# A nanobody against a phage tail terminator protein from Tyzzerella

The target, a phage tail terminator family protein from Tyzzerella (possibly one domain of it): MGGIFIIQKLIDAISNQIYSIFNKPNIYVEHIKQGFLLPCFCVRCIKTQEQRHLSNRYKIFNKIEITYFPKKNYNTNDDFNNILNILYDKLIMLKFEKGFIKGENMEGYIENGAIKFFVEYNFYVFKKEETDKMQKLYI

The starting nanobody: QVQLQESGGGLVQAGGSLRLSCAASGSTLSSYLLTWYRQAPGKQREWVATMVGSIFLNYASSVEGRFTLSRDNAKNTVYLQMNSLKPEDTAVYYCNLSQNSRDYWGQGTQVTVSS

A model of the two together, with the target as the first chain:
Amino acid sequence: MGGIFIIQKLIDAISNQIYSIFNKPNIYVEHIKQGFLLPCFCVRCIKTQEQRHLSNRYKIFNKIEITYFPKKNYNTNDDFNNILNILYDKLIMLKFEKGFIKGENMEGYIENGAIKFFVEYNFYVFKKEETDKMQKLYI
Amino acid sequence: QVQLQESGGGLVQAGGSLRLSCAASGSTLSSYLLTWYRQAPGKQREWVATMVGSIFLNYASSVEGRFTLSRDNAKNTVYLQMNSLKPEDTAVYYCNLSQNSRDYWGQGTQVTVSS
């Protein structure tokens, strides 16, 4: 439950940063729906992984896919590289919660007339202990 | 070092047109984000339009359909064509280039639209 809300917060942070970088572009989360507007970005978390560390500290690994769908159909490689270079530059540090996290393992390529950009944002969380012992007494 | 010079401002009657230019000099890379802002007296600076090459063009709703961005790569210059101008478009217009986590600003050009 807590992990789902933190991933939603991560997606919101990424979307807000793209919104600021490109000055209020159309942004969609998870998938493009009917009636979407071009040009647009689509932001997805495609993989999340937890790794327990000391005590109740967990490291959450998140692979993010950002897709850019241009408005016009006939773009050069230089056109696409212009967008990719801005993404590499502007998403290397993400404002998240009370601080910043570094974007890692960035890669981007052109697929079917769109840009696919990948970045990992990883961070630590603390999980509270559960009080399940009381609930088990009533079974 | 990148330097920017805006030009093309002036006084025009409502319904008229102007073309602003933002000429860049110094290090010239194809991968920069160019944004026009404007600031009227006593108001906060307002986003107008943003361009990345020809692949990304975005306009504030208040100017969409009236303002058009274009670029002349040979002159390293971006243009803002402003048509159907209104008195509320009166402002100092600034261009901004963002590259490698650095922002570069021009000095601005005054646009005054009279009724």

## The site

The binder sat against helical residues of the target, including Ile21, Phe22, Ile83, Ile86 and Lys90, along with Tyr68 on a strand and loop residues such as Asn23, Pro25 and Pro39. All three of its CDR loops made contact, as did its framework residue Trp47. Numbering runs sequentially along each chain and follows no antibody scheme.

Every structure and outcome here was predicted by computer, and no binding was measured. Each design was made by changing the running best, initially the starting nanobody, and was then compared with it.

## Polar and hydrophobic contacts across the CDR loops

The first design, Ser98Asp in CDR3, ranked worse. The binder's serine had formed a hydrogen bond with target Lys90. Aspartate would seem a natural partner for a positively charged lysine, but this design could not be placed reliably on the target, so there were no new contacts to read. The original contact did not explain the result.

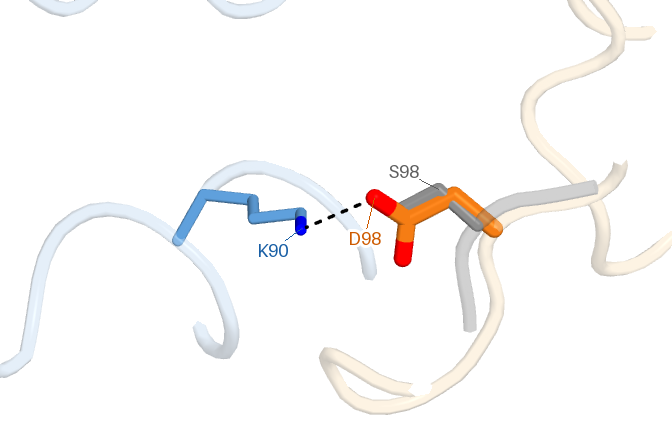
Ser98Asp beside target Lys90, with the old side chain in gray, the new one in orange and target residues in blue. Dashes in these pictures mark polar contacts in a single prediction; some don't hold up in repeat predictions, and the text doesn't count them.

Thr50Ser in CDR2, combined with Ser98Pro, also ranked worse. Binder Thr50 had hydrogen-bonded to target Asn23, and the new design's position was uncertain. Serine keeps threonine's hydroxyl but lacks its methyl group, while proline restricts the backbone and cannot hydrogen-bond to target Lys90 through its side chain. Either change could have been responsible.

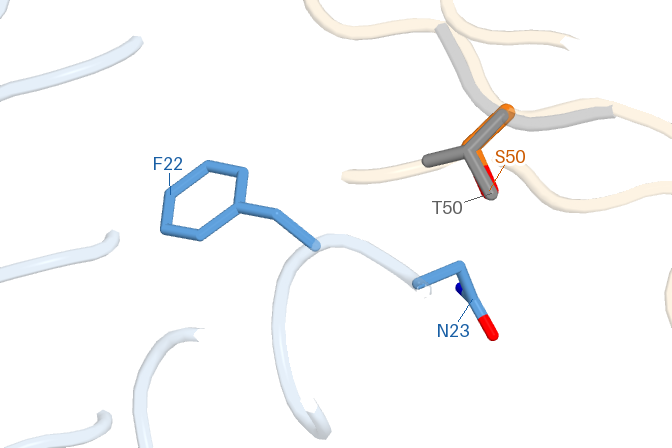
Thr50Ser near target Phe22 and Asn23, with the variant laid onto the earlier design's pose.

With Leu33Phe in CDR1, the design ranked worse. The binder's leucine had rested on a hydrophobic patch formed by target Ile21, Phe22 and Ile86, and no dependable complex emerged after the change. Phenylalanine is hydrophobic too, but its broad, rigid ring may have fitted that patch poorly.

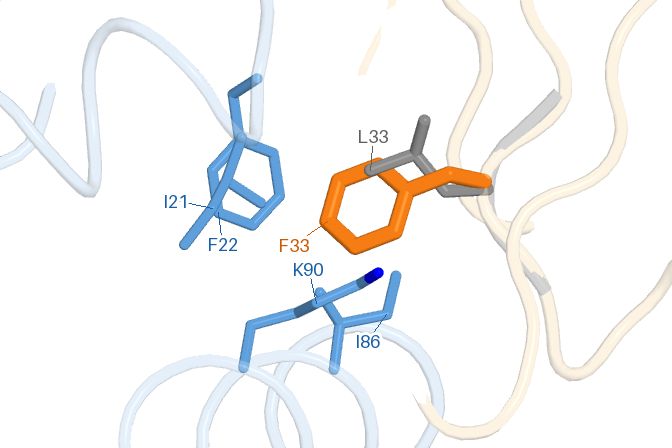
Leu33Phe among target Ile21, Phe22, Ile86 and Lys90, superimposed on the earlier design's pose.

Phe56Leu, in CDR2, produced a worse-ranking design. The binder's ring had lain against target Phe22, Pro25, Pro39 and Tyr68, and without it the binding mode was unclear. Aromatic rings pack well against one another and against proline, so the smaller leucine probably replaced only part of that interaction.

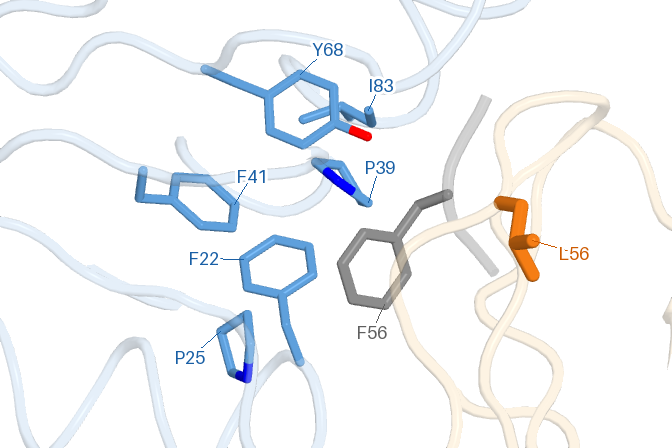
Phe56Leu with target Phe22, Pro25, Pro39, Phe41, Tyr68 and Ile83.

The Ser98Asn design ranked far worse. Asparagine could in principle have accepted a hydrogen bond from target Lys90, as the binder's serine had, yet the prediction settled on no trustworthy arrangement. The contacts offered no reason for so large a drop.

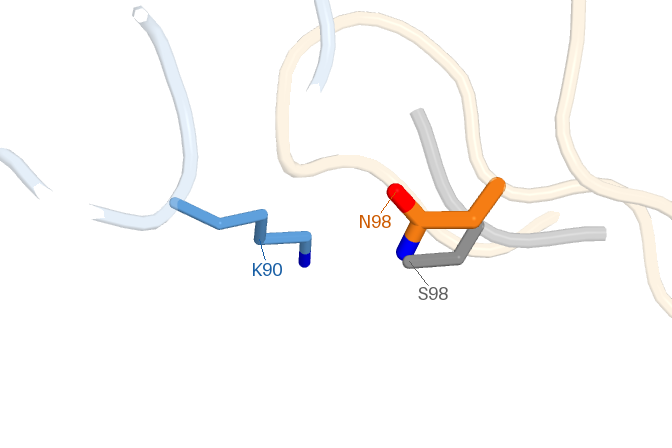
Ser98Asn beside target Lys90.

Changing Ser31Leu in CDR1 and Thr50Ile in CDR2 together made the design rank worse. These binder residues had hydrogen-bonded to target Asn82 and Asn23, respectively. Both hydroxyls gave way to bulkier hydrocarbon groups, which tend to be poor partners for asparagine's polar amide. The resulting complex was uncertain, and the two effects could not be separated.

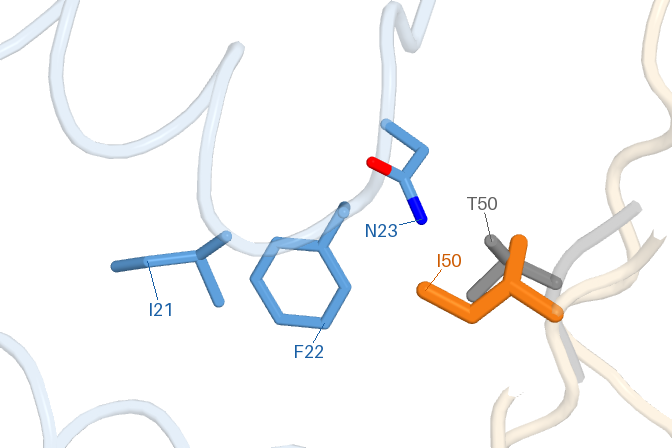
Thr50Ile near target Ile21, Phe22 and Asn23.

Phe56Ser ranked far worse. A small polar side chain took the place of the binder ring that had spanned target Phe22, Pro25, Pro39 and Tyr68, and no convincing complex remained. Serine offers much less nonpolar surface than leucine, which may explain the steeper fall. The starting nanobody was still the running best.

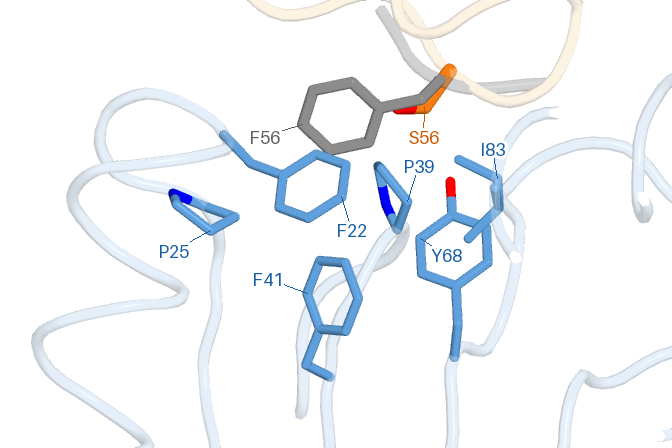
Phe56Ser overlaid on the earlier design's pose, with target Phe22, Pro25, Pro39, Phe41, Tyr68 and Ile83.

## CDR2 and the neighbouring CDR1 positions

The design carrying Leu57Glu in CDR2 ranked better and became the running best. The binder's leucine had only grazed target Pro39, and the glutamate made no consistent contact with the target. Next door, binder Phe56 lost its packing against Pro39. The contacts therefore did not explain the gain, although a charged side chain may simply have suited a position that largely faced water.

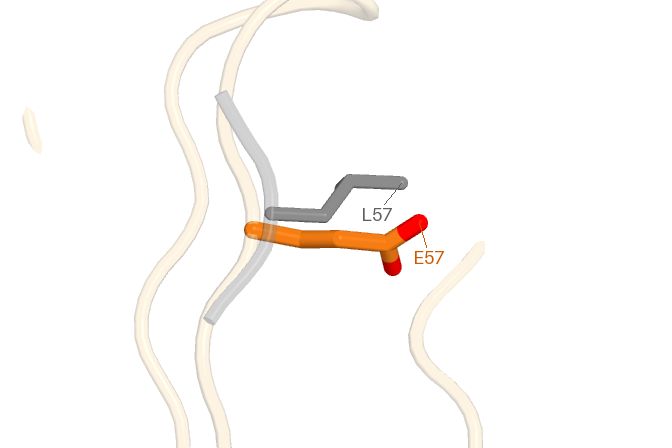
Leu57Glu, with no target residue close enough to be drawn.

On this new background, Thr35Ser in CDR1 with Ile55Phe in CDR2 ranked far worse. Binder Thr35 had only brushed target Asn23. Binder Ile55, by contrast, had nestled among target Tyr68, Pro70, Asn75, Asp79, Phe80 and Ile83, while its backbone hydrogen-bonded to Tyr68. The new design had no reliable placement. Crowding by the larger ring was a plausible cause, though the paired changes left that unproven.

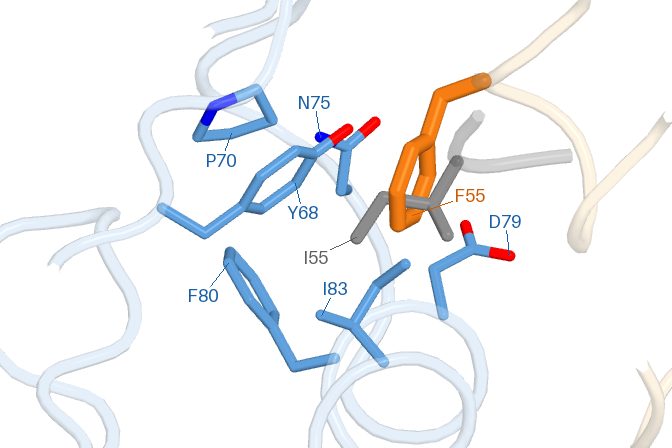
Ile55Phe among target Tyr68, Pro70, Asn75, Asp79, Phe80 and Ile83.

Ile55Leu alone also gave a design that ranked far worse. Leucine has the same size as isoleucine and similar hydrophobicity, but it branches one carbon farther from the backbone. Even that difference left the binder's position in doubt. The target pocket around Tyr68, Phe80 and Ile83 apparently selected for shape as well as hydrophobicity.

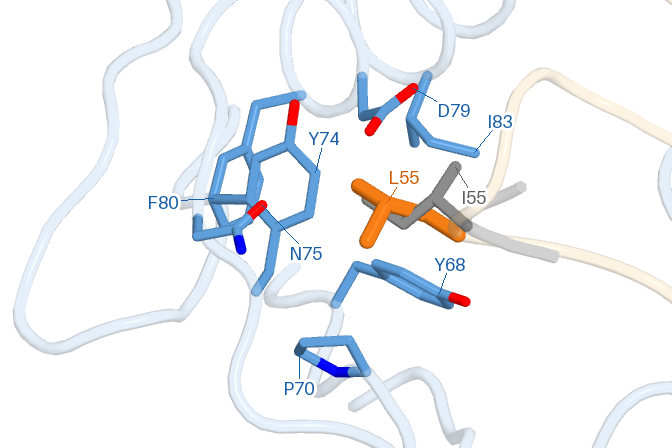
Ile55Leu with target Tyr68, Pro70, Tyr74, Asn75, Asp79, Phe80 and Ile83.

A far worse ranking followed Leu33Arg. In the running best, binder Leu33 lay against target Phe22 and Ile86, whereas the arginine design had no well-defined binding mode. A long, positively charged side chain was probably a poor match for this nonpolar patch, since burying a charge means stripping away its water.

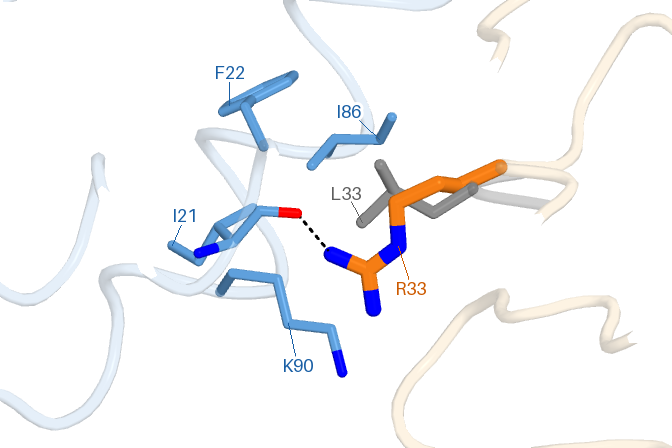
Leu33Arg among target Ile21, Phe22, Ile86 and Lys90.

The CDR2 pair Ser54Gln and Ile55Ser ranked far worse as well. Binder Ser54 had hydrogen-bonded to target Asp79, and binder Ile55 had filled the adjoining pocket. Glutamine is much longer than serine, while serine at position 55 would leave much of the pocket empty. Either might have caused the loss of a credible complex, and this design could not distinguish between them.

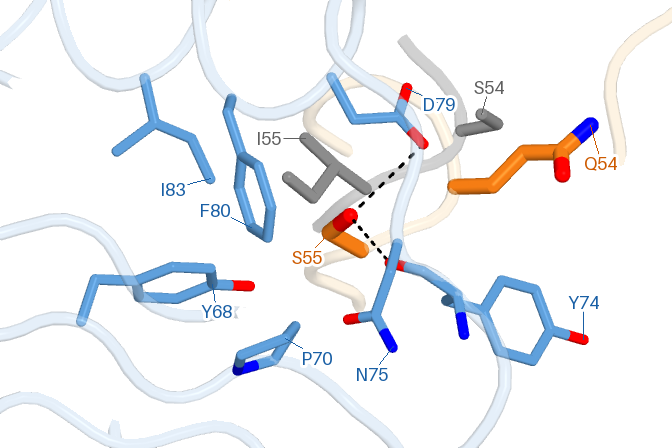
Ser54Gln and Ile55Ser with target Tyr68, Pro70, Tyr74, Asn75, Asp79, Phe80 and Ile83.

Ile55Arg left the design ranking far worse. Target Asp79 bordered the pocket and might have offered arginine an opposite charge, but no dependable pose appeared. The binder's compact isoleucine had also packed against target Tyr68, Pro70, Phe80 and Ile83, surroundings likely to suit neither arginine's length nor its charge.

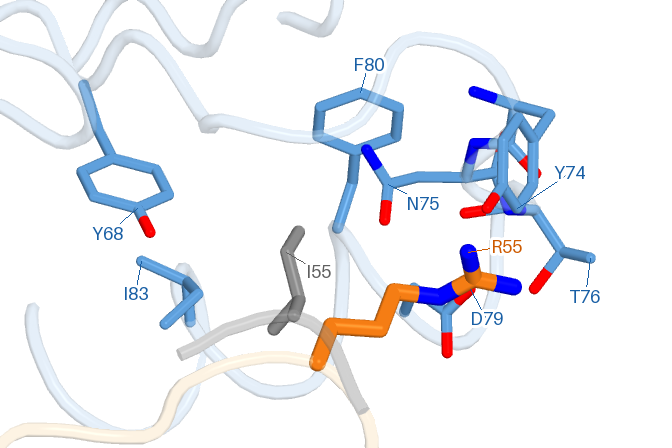
Ile55Arg placed on the earlier design's pose, with target Tyr68, Tyr74, Asn75, Thr76, Asp79, Phe80 and Ile83.

With Phe56Ile, the design ranked far worse. The binder's phenylalanine had still been touching target Phe22, Pro25 and Tyr68, and its replacement could not be positioned with confidence. Isoleucine is hydrophobic but has no flat face and branches close to the backbone, so it probably could not reproduce the ring's reach.

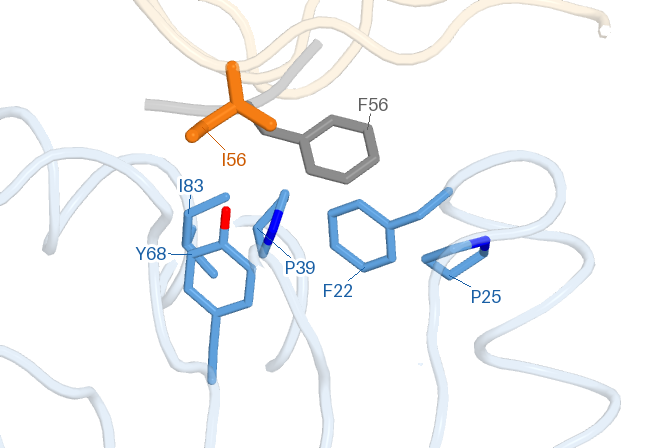
Phe56Ile laid onto the earlier design's pose, near target Phe22, Pro25, Pro39, Tyr68 and Ile83.

## The Lys90 edge and the adjoining hydrophobic surface

Ser98Asp, now made alongside Glu57, ranked better and was carried into the running best. The binder's hydrogen bond to target Lys90 became a salt bridge, a pairing of opposite charges that plausibly contributed to the gain. Binder Ser101 also acquired a hydrogen bond to Lys90, and binder Ser54 gained a backbone hydrogen bond to target Lys72.

The same change had ranked worse in the starting nanobody, which differed only at position 57. The contacts did not reveal how that position exerted its influence, but the comparison showed that a change's predicted effect can depend on the rest of the sequence.

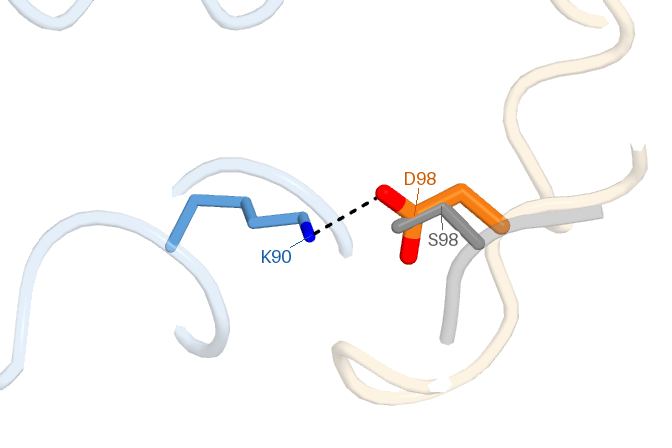
Ser98Asp next to target Lys90.

Leu33Met ranked worse. The binder's methionine kept leucine's packing against target Phe22 and Ile86 and also reached target Ile21, so lost contacts were not the explanation. Methionine is more flexible and may have paid more to be held in place. Touching more of the target was no guarantee of a better ranking.

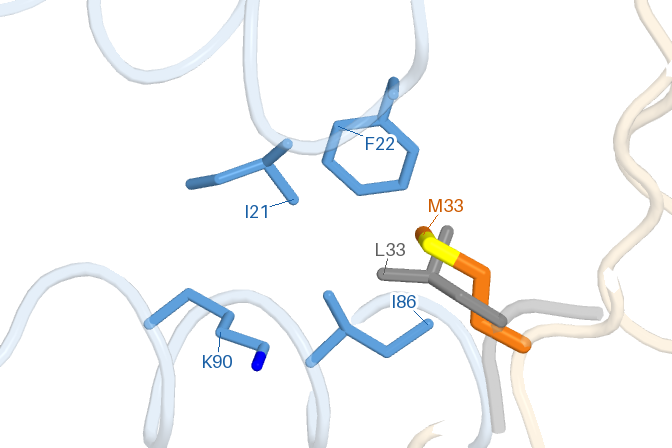
Leu33Met among target Ile21, Phe22, Ile86 and Lys90.

Together, Ser31Gly in CDR1 and Asp103Gln in CDR3 ranked better, and both entered the running best. Binder Gly31 gave up the serine's hydrogen bond to target Asn82 and only skimmed Asn82 and Ile86. Binder position 103 had no persistent target contact before or after. Elsewhere, binder Val52 stopped packing against Asn82, and binder Ser54 lost its backbone hydrogen bond to target Lys72 and its hydrogen bond to target Asp79.

These losses did not account for an improvement. Glycine may have let CDR1 relax, or removing a negative charge may have helped CDR3, but neither change was tested alone.

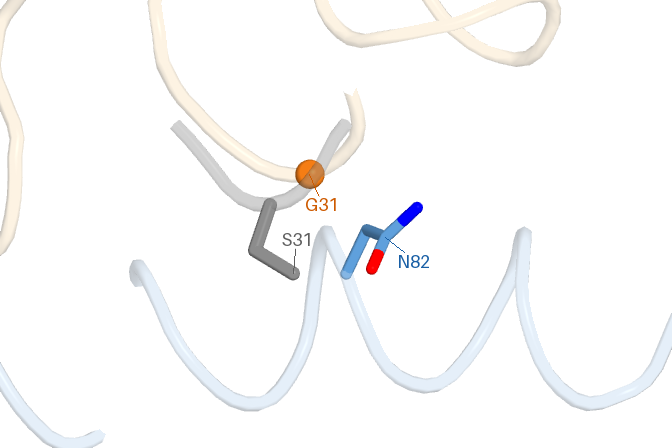
Ser31Gly beside target Asn82.

The Phe56Ala design ranked far worse. In the running best, the binder's ring touched target Phe22, Pro25, Tyr68 and, once again, Pro39. Cutting it back to a methyl group left no reliable complex, presumably because alanine could cover so little of that surface.

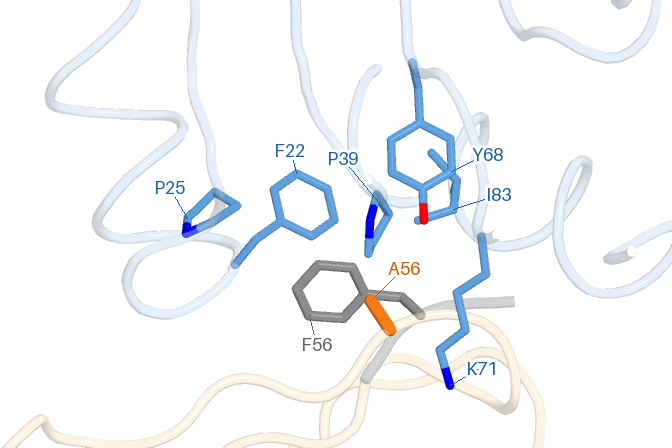
Phe56Ala with target Phe22, Pro25, Pro39, Tyr68, Lys71 and Ile83.

## What this target wants from a binder

The best design overall carried Ser31Gly, Leu57Glu, Ser98Asp and Asp103Gln. It ranked far better than the starting nanobody, and its interface was predicted with confidence.

Its sequence: QVQLQESGGGLVQAGGSLRLSCAASGSTLSGYLLTWYRQAPGKQREWVATMVGSIFENYASSVEGRFTLSRDNAKNTVYLQMNSLKPEDTAVYYCNLDQNSRQYWGQGTQVTVSS

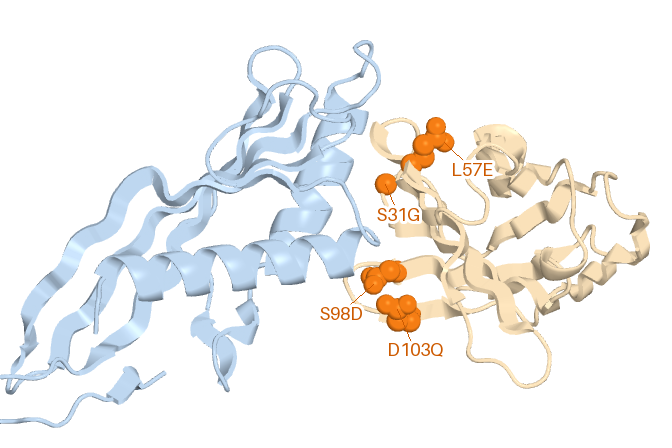
The whole final complex, with the target in pale blue, the binder in pale orange and the side chains that differ from the start as orange spheres.

The predictions favored keeping the binder's hydrophobic core intact. Position 55 called for isoleucine in the target pocket lined by Tyr68, Pro70, Phe80 and Ile83. Position 56 called for phenylalanine against target Phe22, Pro25, Pro39 and Tyr68, and position 33 for leucine against target Phe22 and Ile86. Binder Val52 and Trp47 added packing but were never varied.

Around that core, the favored design kept hydrogen bonds from binder Thr50 and Asn58 to the target's Asn23–Lys24 loop, from binder Ser54 to target Lys72, and from binder Ser101 to target Asp89 and Lys90, though none of these residues was changed alone. Aspartate at binder position 98 was favored as a partner for Lys90 when glutamate occupied position 57, despite sitting near the like charge of target Asp89. Glycine at 31 and glutamine at 103 were supported only as a pair.

Above all, the predictions argued against putting arginine at binder positions 33 or 55, replacing the ring at 56 with a smaller side chain, or treating hydrophobic residues as interchangeable at any of the three.